The target is the anti-sigma F factor antagonist from Bacillota, with this sequence: MQLDFKVKNESLLVNFNGELDHHTAKYVRDKIDEAYADHNTNNIVIDLNNLNFMDSSGIGLLMGRYKIVTQKGGNLSIINVSPRVEKILKMSGILKIVNILDTDQADKFLRE

The starting binder is a nanobody (VHH) of 121 residues: QVQLVESGGGLVQPGGSLRLSCAASGFDFNFFDMYWVRQPPGKGLEWVSGINGGDGSTIYADSVEGRFTIIRDNDKKMVYLQMTSLKTEDTAVYYCAKGFWYDDGPFYDYEGQGTQVTVSS

A model of the two together, with the target as the first chain:
């Protein structure tokens, strides 16, 4: 699992590259939390375009970062979600609190 | 729709063994962790054990580790709890749940009626 970070418009953009499972979840959690603190942004946007695999630990990771961001008054958003991953996120109930940006919203966000 | 149907409970003496079963349907079974949780008489829910959907890794509450074994069959969408060396404090209604690990703790939903386990002389 490799992570790339970029700051855009008070948001920390996090690109996931590889597999997110219970073996990698602690590493991913620690790196996101470090980057979030270091950049002092309000929001986190998670880009799943290069996510090859996700198990249930990915749901837990997203929920944990949601709590941290909302304590600071920000939002957690997700972009580039595959249809399969979107269905899984819906079944988990996490989409009641976390937003998936549509193609237009994601395109606007990704342009500087 | 999500369905979880527990079975295999019963009356057993201390030191005895019992195997619980859970039939699951209506969701991506292979994706979610599967948990056993229990409700002792007059008490709240207590998480017992979990098994990861990806690699089958297991985790147990301290009170049952070494005595209980959680097993999943992804082809049959079944979860089992093999219980041995049963104690009176294991008396509870046992529920099967789908869930995920949230930082350092479990998050889960249960839908079934549960199965009663009674450990008594």
């Amino acid at each position: 699992m490799q992570l790339d970070f970029k700051v855009k418009n008070e948001s920390l953009l996090v690109n996931f590259n590889g597999e997110l499972d219970h073996h990698t979840a602690k590493y991913v959690r620690d790196k996101i939390d470090e980057a979030y603190a270091d950049h002092n942004t309000n929001n986190i946007v998670i880009d799943l375009n290069n996510l090859n695999f996700m198990d249930s630990s990915g749901i837990g990771l997203l929920m944990g970062r949601y709590k941290i961001v909302t304590q600071k008054g920000g939002n957690l958003s997700i972009i580039n979600v595959s249809p399969r991953v979107e269905k899984i996120l819906k079944m988990s109930g996490i989409l009641k609190i976390v937003n998936i940006l549509d193609t237009d919203q994601a395109d606007k966000f990704l342009r500087e | 729709q999500v369905q979880l149907v527990e079975s295999g409970g019963g009356l057993v003496q201390p030191g005895g063994s019992l195997r619980l079963s859970c039939a699951a349907s209506g969701f991506d079974f292979n994706f979610f962790d599967m948990y056993w949780v229990r409700q002792p008489p007059g008490k709240g829910l207590e998480w017992v054990s979990g098994i990861n959907g990806g690699d089958g890794s297991t985790i147990y509450a301290d009170s049952v580790e070494g005595r209980f074994t959680i097993i999943r069959d992804n082809d049959k969408k079944m979860v089992y709890l093999q219980m041995t060396s049963l104690k009176t404090e294991d008396t509870a209604v046992y529920y099967c749940a789908k869930g995920f690990w949230y930082d350092d703790g479990p998050f889960y939903d249960y839908e079934g009626q549960g199965t009663q386990v009674t450990v008594s002389s």

Residues are numbered sequentially along each chain, not by an antibody scheme. All structures and effects on binding are computed, so they are plausible estimates and not measurements.

The site is largely helical. Binder Phe100 and Tyr102 lie along the target helix that carries Ser56, Ile59, Gly60, Met63, Gly64 and Lys67, while binder Phe31 and Phe32 reach target Ile88, Met91 and Ser92. Among the polar contacts, binder Asp33 hydrogen-bonds to target Ser56, binder Asp55 engages target His22 and His23, and binder Asp103 forms a salt bridge with target Arg65. This design serves as the current lead until a variant improves on it.

## Trial 1: Binder positions 55 and 103

Introducing p.Asp55Ser/p.Asp103Glu into the binder decreases its predicted affinity. Serine removes the carboxylate beside target His22 and His23, while glutamate lengthens the side chain paired with target Arg65. The variant has no reliable modelled position on the target, and either edit could be responsible.

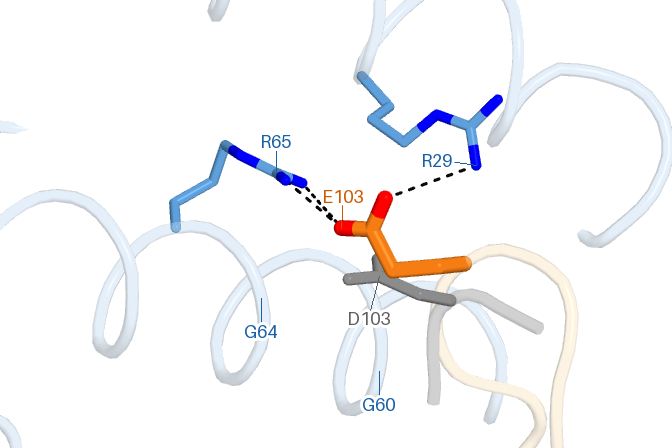
Binder p.Asp103Glu near target Arg29 and Arg65, with the old side chain gray, the new one orange and target residues blue. Each close-up shows one of several predicted models, with close polar atoms joined by dashes; the text goes by what most predictions agree on, which may be fewer bonds.

## Trial 2: Binder position 55

Consider p.Asp55Ser alone, which is predicted to worsen binding. Aspartate hydrogen-bonds to target His22 and His23, whereas the serine variant cannot be placed with confidence. In this design, a shorter, neutral side chain probably cannot replace those bonds.

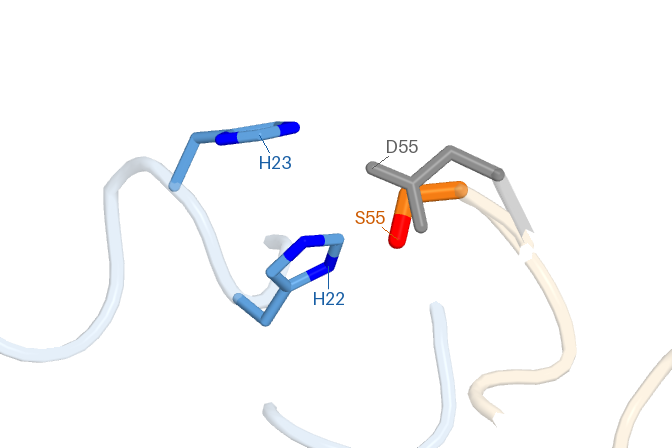
Binder p.Asp55Ser beside target His22 and His23, with the variant laid onto the earlier design's pose.

## Trial 3: Binder position 31

The p.Phe31Ile variant is predicted to bind more avidly than the current lead. Phenylalanine touches target Met54, Asp55, Ser56, Ile59 and Ile88. Isoleucine keeps the packing against target Asp55 and Ile88, and its backbone now hydrogen-bonds to target Ser56. The smaller side chain may let the loop settle more closely.

Elsewhere, binder Phe32 gains contact with target Ile59, binder Phe100 reaches target Ser92, and binder Lys98 bonds to the backbone of target Met91. Hydrogen bonds from binder Asp55 to target His22 and from binder Tyr102 to target Lys67 are lost. The edit is carried forward.

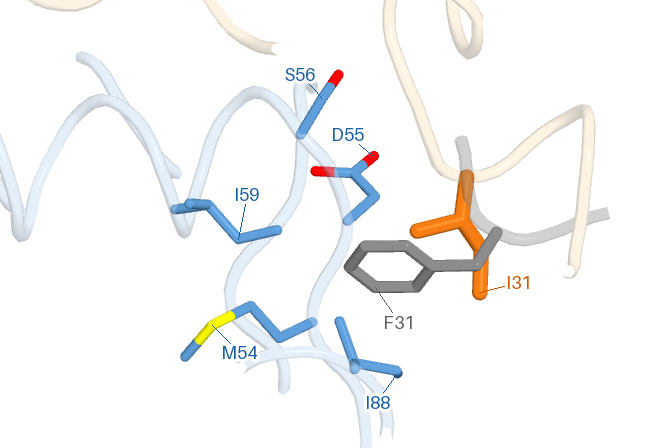
Binder p.Phe31Ile among target Met54, Asp55, Ser56, Ile59 and Ile88.

## Trial 4: Binder positions 31 and 107

The pair p.Ile31Tyr/p.Phe107Tyr makes predicted binding far weaker. One edit returns a large ring to the position beside target Ser56, and the other adds a hydroxyl to a ring resting on target Met63. Crowding and the cost of burying a polar group are both plausible, but no dependable complex emerges to distinguish them.

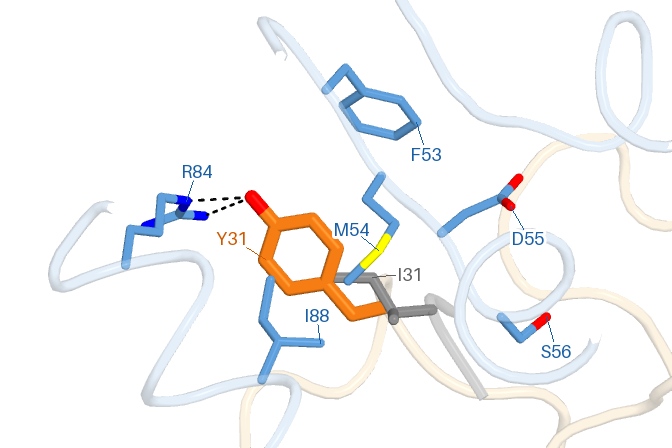
Binder p.Ile31Tyr near target Phe53, Asp55, Ser56 and Ile88.

## Trial 5: Binder positions 26 and 32

Applied to this binder, p.Gly26Ala/p.Phe32Gly is predicted to be highly detrimental. Binder Gly26 only grazes target Met91, but binder Phe32 sits against target Ile59, Met91 and Ser92. Losing that ring is the likelier cause, although the edits are made together and the variant's placement is uncertain.

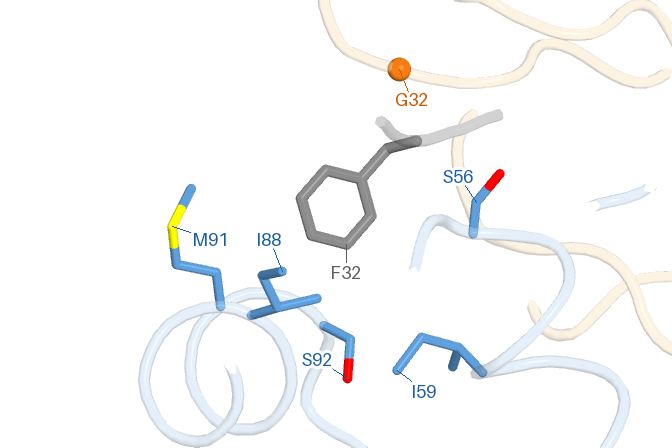
Binder p.Phe32Gly facing target Ile59, Ile88, Met91 and Ser92.

## Trial 6: Binder positions 102 and 107

In modelled binding, the p.Tyr102Phe/p.Phe107Tyr variant underperforms the current lead. Binder Tyr102 covers target Gly60, Met63, Gly64 and Lys67, and binder Phe107 meets the same methionine. Both positions stay aromatic, yet the complex becomes poorly defined, suggesting that the hydroxyl matters at one or both.

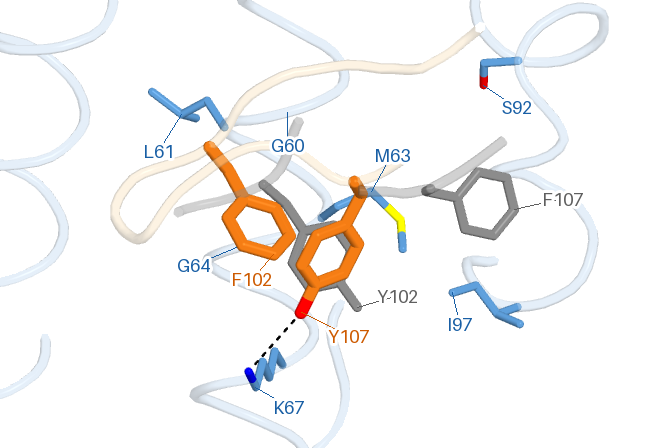
Binder p.Tyr102Phe/p.Phe107Tyr around target Gly60, Met63, Gly64 and Lys67.

## Trial 7: Binder positions 100 and 102

Introducing p.Phe100Ser/p.Tyr102Asp sharply decreases predicted affinity. The original rings cover the target helix around Gly60 and Gly64, where the absence of side chains leaves room for broad, flat groups. Small polar replacements probably leave this surface uncovered, and no convincing binding arrangement is found.

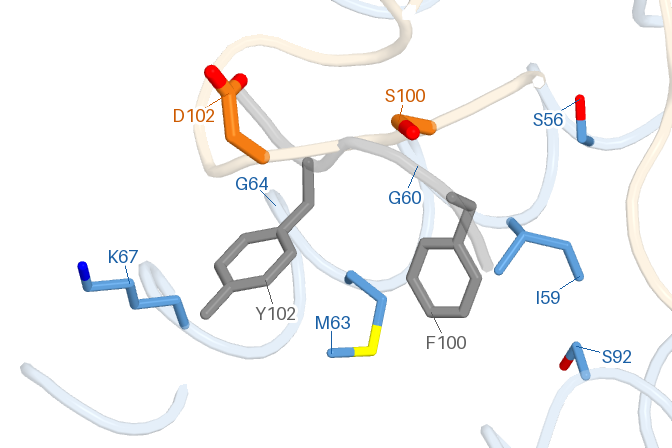
Binder p.Phe100Ser/p.Tyr102Asp along target Ile59, Gly60, Met63, Gly64 and Lys67.

## Trial 8: Binder position 27

Consider p.Phe27Val, which is expected to worsen binding greatly. Binder Phe27 makes only glancing contact with target Met91, yet the valine variant has no well-defined position on the target. The contacts do not explain so large a loss. The ring may support the loop that presents binder Ile31 and Phe32.

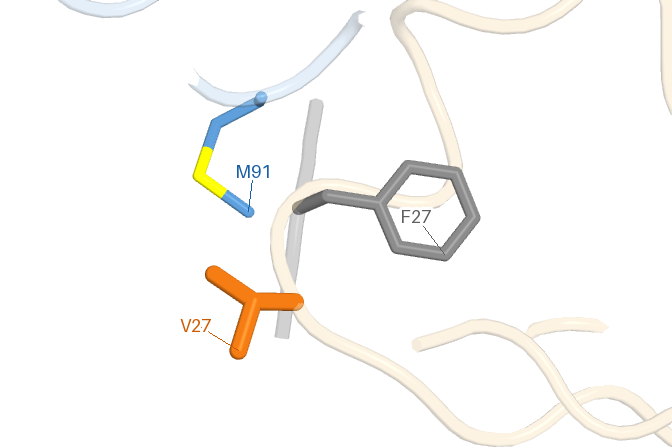
Binder p.Phe27Val beside target Met91.

## Trial 9: Binder positions 101 and 103

The p.Trp101Arg/p.Asp103Glu variant is predicted to bind far more avidly than the current lead. Arginine, like tryptophan before it, merely brushes target Gly60, and glutamate preserves the salt bridge to target Arg65, so the contacts leave the gain unexplained. Glutamate's reach may ease that pairing, or arginine may suit a solvent-facing position better. Both edits are carried forward, with neither singled out.

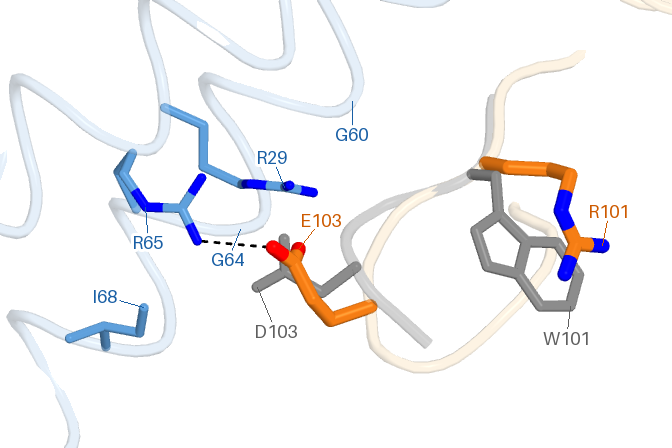
Binder p.Trp101Arg/p.Asp103Glu near target Arg29, Gly60 and Arg65.

## Trial 10: Binder positions 102 and 107

The pair p.Tyr102Phe/p.Phe107Met makes computed binding much weaker. In the current lead, binder Phe107 contacts target Met63, Gly93 and Ile97. Flexible methionine may fill that space less well, and binder Tyr102 also loses its hydroxyl. The new contacts cannot be assigned reliably, nor the two effects separated.

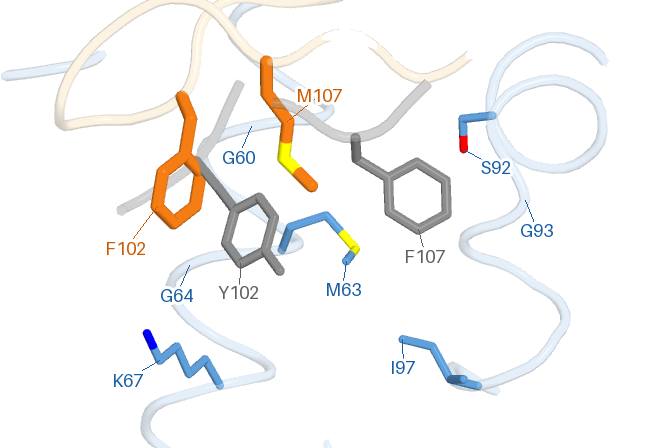
Binder p.Tyr102Phe/p.Phe107Met near target Met63, Lys67, Gly93 and Ile97.

## Trial 11: Binder position 31

Applied alone, p.Ile31Tyr is predicted to be detrimental to binding. Tyrosine retains the packing against target Phe53, Asp55 and Ile88 and the backbone-to-backbone bond with target Ser56, but a further hydrogen bond from its backbone to that serine disappears. As with phenylalanine, a ring seems to seat this stretch of the binder less well than isoleucine does.

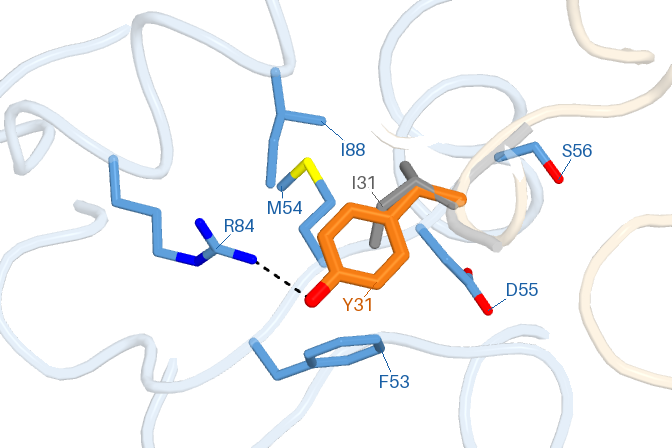
Binder p.Ile31Tyr among target Phe53, Asp55, Ser56 and Ile88.

## Trial 12: Binder positions 100 and 107

The predicted binding of p.Phe100Gly/p.Phe107Asn falls far below that of the current lead. Both phenylalanines touch target Met63, and binder Phe100 also covers target Ser56, Ile59, Gly60 and Ser92. Glycine and asparagine remove much of this nonpolar surface, which probably explains why no trustworthy complex is obtained.

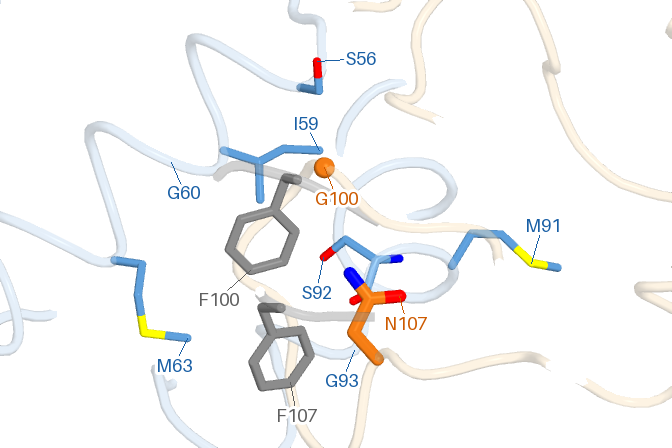
Binder p.Phe100Gly/p.Phe107Asn near target Ile59, Gly60, Met63 and Ser92, with the variant laid onto the earlier design's pose.

## Trial 13: Binder positions 52 and 55

Introducing p.Asn52His/p.Asp55Ser increases predicted affinity. Binder Asn52 scarcely reaches target His22, Ser56 and Ser57, whereas the larger histidine rests against the first and hydrogen-bonds to both serines. These new contacts plausibly drive the gain, though the histidine is not tested alone.

Serine at binder position 55 keeps the contact with target His22. The aspartate it replaces no longer makes the hydrogen bonds at stake in trial 2, so the same edit may now cost less. Both edits are carried forward.

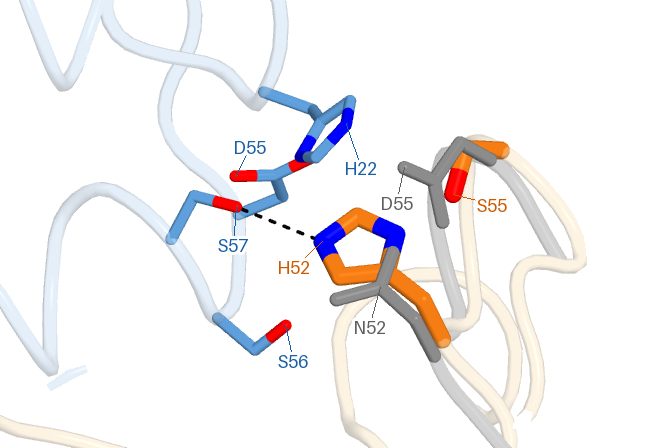
Binder p.Asn52His/p.Asp55Ser beside target His22, Asp55, Ser56 and Ser57.

## Trial 14: Binder positions 55 and 103

Consider p.Ser55Asp/p.Glu103Asp, which worsens modelled binding. The restored aspartates keep the contact with target His22 and the salt bridge to target Arg65, but binder His52 loses its hydrogen bond to target Ser56. The cost may therefore be partly indirect, arising at a residue that is not edited.

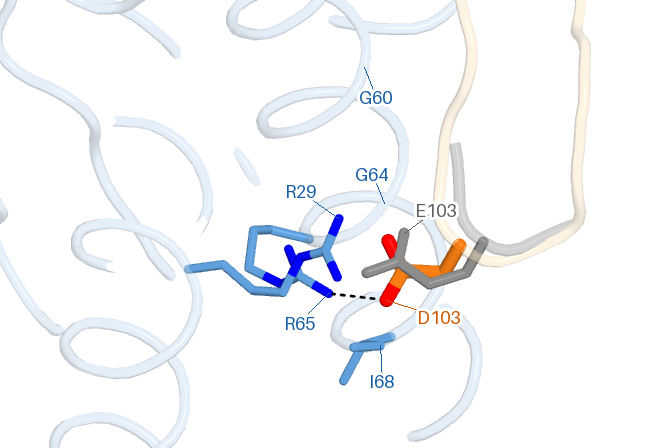
Binder p.Glu103Asp near target Arg29, Arg65 and Ile68.

## Trial 15: Binder position 26

The p.Gly26Ala variant is expected to bind about as well as the current lead. Either residue only skims target Met91, and the edit is not retained. Tolerance of the added methyl group supports the inference that removing binder Phe32 causes the loss in trial 5.

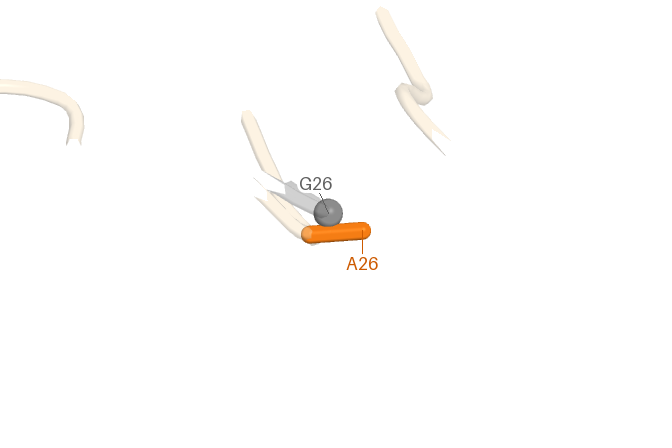
Binder p.Gly26Ala, with no target residue close enough to be drawn.

## Trial 16: Binder positions 31 and 52

The pair p.Ile31Phe/p.His52Ser makes predicted binding far weaker. Both original residues hydrogen-bond to target Ser56, and the histidine also engages target His22 and Ser57. The variant's pose is unresolved, but added bulk at one position and lost reach at the other could both disturb this polar network.

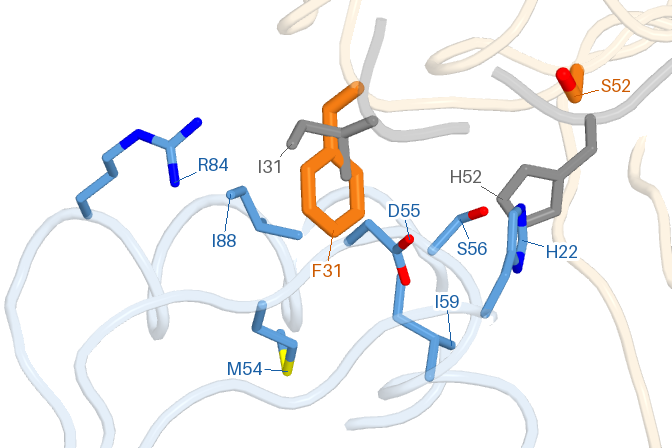
Binder p.Ile31Phe/p.His52Ser near target His22, Asp55, Ser56 and Ile88.

## Trial 17: Binder position 102

Applied to this binder, p.Tyr102Met is predicted to be strongly detrimental. Tyrosine spans target Gly60, Met63, Gly64 and Lys67, while methionine reaches only target Met63, with which binder Phe107 now loses contact. A new salt bridge from binder Glu103 to target Arg29 does not compensate. This flat part of the helix appears to need a broad ring, beyond hydrophobicity alone.

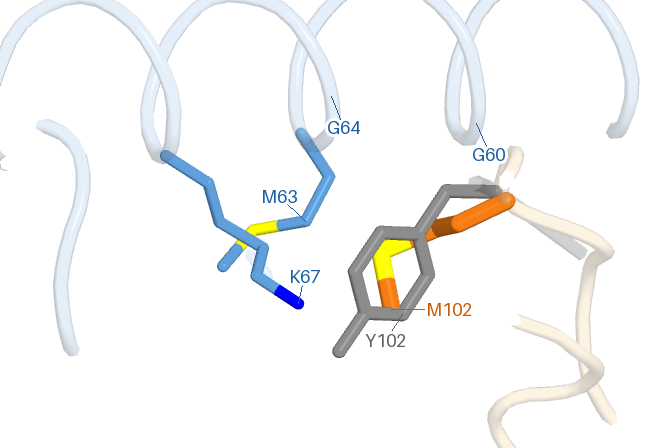
Binder p.Tyr102Met facing target Gly60, Met63, Gly64 and Lys67.

## Trial 18: Binder positions 30 and 31

In computed binding, the p.Asn30Gly/p.Ile31Phe variant greatly underperforms the current lead. Binder position 30 has no persistent target contact before or after. Phenylalanine regains its original packing, including target Met54 and Ile59, but the backbone bond to target Ser56 is lost, as is binder Phe100's contact with that serine. This agrees with trial 3, although glycine may also loosen the loop.

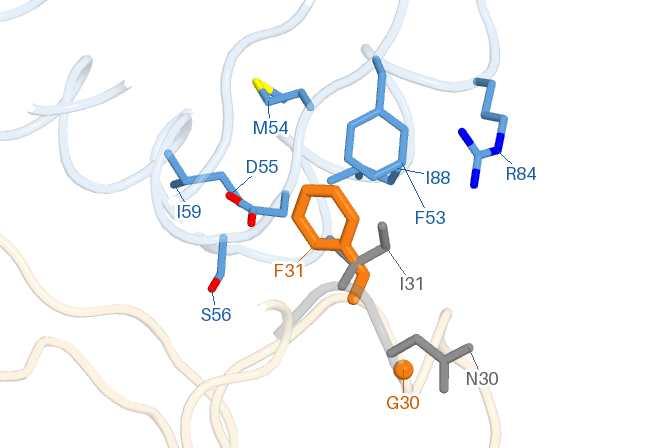
Binder p.Asn30Gly/p.Ile31Phe near target Met54, Ser56, Ile59 and Ile88.

## The resulting design

The best design is the lead from trial 13. It carries p.Phe31Ile/p.Asn52His/p.Asp55Ser/p.Trp101Arg/p.Asp103Glu and is predicted to bind far better than the starting nanobody, with a confidently modelled interface.

Its sequence is: QVQLVESGGGLVQPGGSLRLSCAASGFDFNIFDMYWVRQPPGKGLEWVSGIHGGSGSTIYADSVEGRFTIIRDNDKKMVYLQMTSLKTEDTAVYYCAKGFRYEDGPFYDYEGQGTQVTVSS

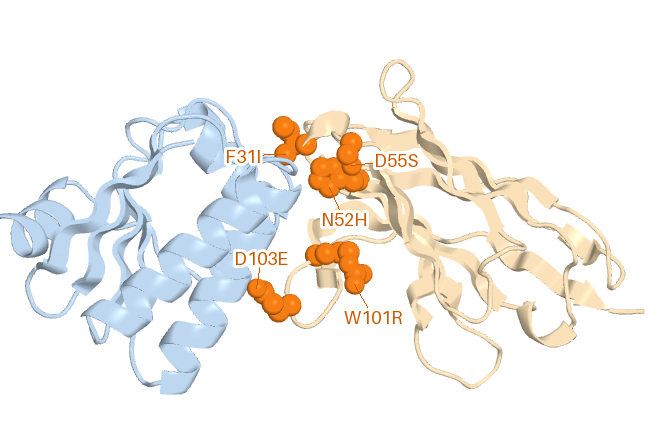
The whole final complex, with the target pale blue, the binder pale orange and the side chains that differ from the start as orange spheres.

## What this target wants from a binder

The predictions favor an aromatic core. Binder Phe100 and Tyr102 cover the target helix around Gly60, Met63 and Gly64, binder Phe32 meets target Ile59, Ile88 and Met91, and binder Phe107 lies against target Met63 and Ile97. The evidence is most direct for binder Tyr102, since the other three are changed only in paired edits.

Around target Ser56, the predictions favor well-placed hydrogen bonds, supplied by binder Asp33, His52 and the backbone of a compact, branched Ile31. Binder Ser55 is favored together with His52, and binder Arg101 together with Glu103, whose carboxylate pairs with target Arg65.

The changes to avoid in the binder are a ring at position 31, small, polar or flexible replacements in the aromatic core, and shrinking Phe27 to valine, despite its modest contact with the target. Even the paired exchange of tyrosine and phenylalanine at positions 102 and 107 lowers predicted affinity.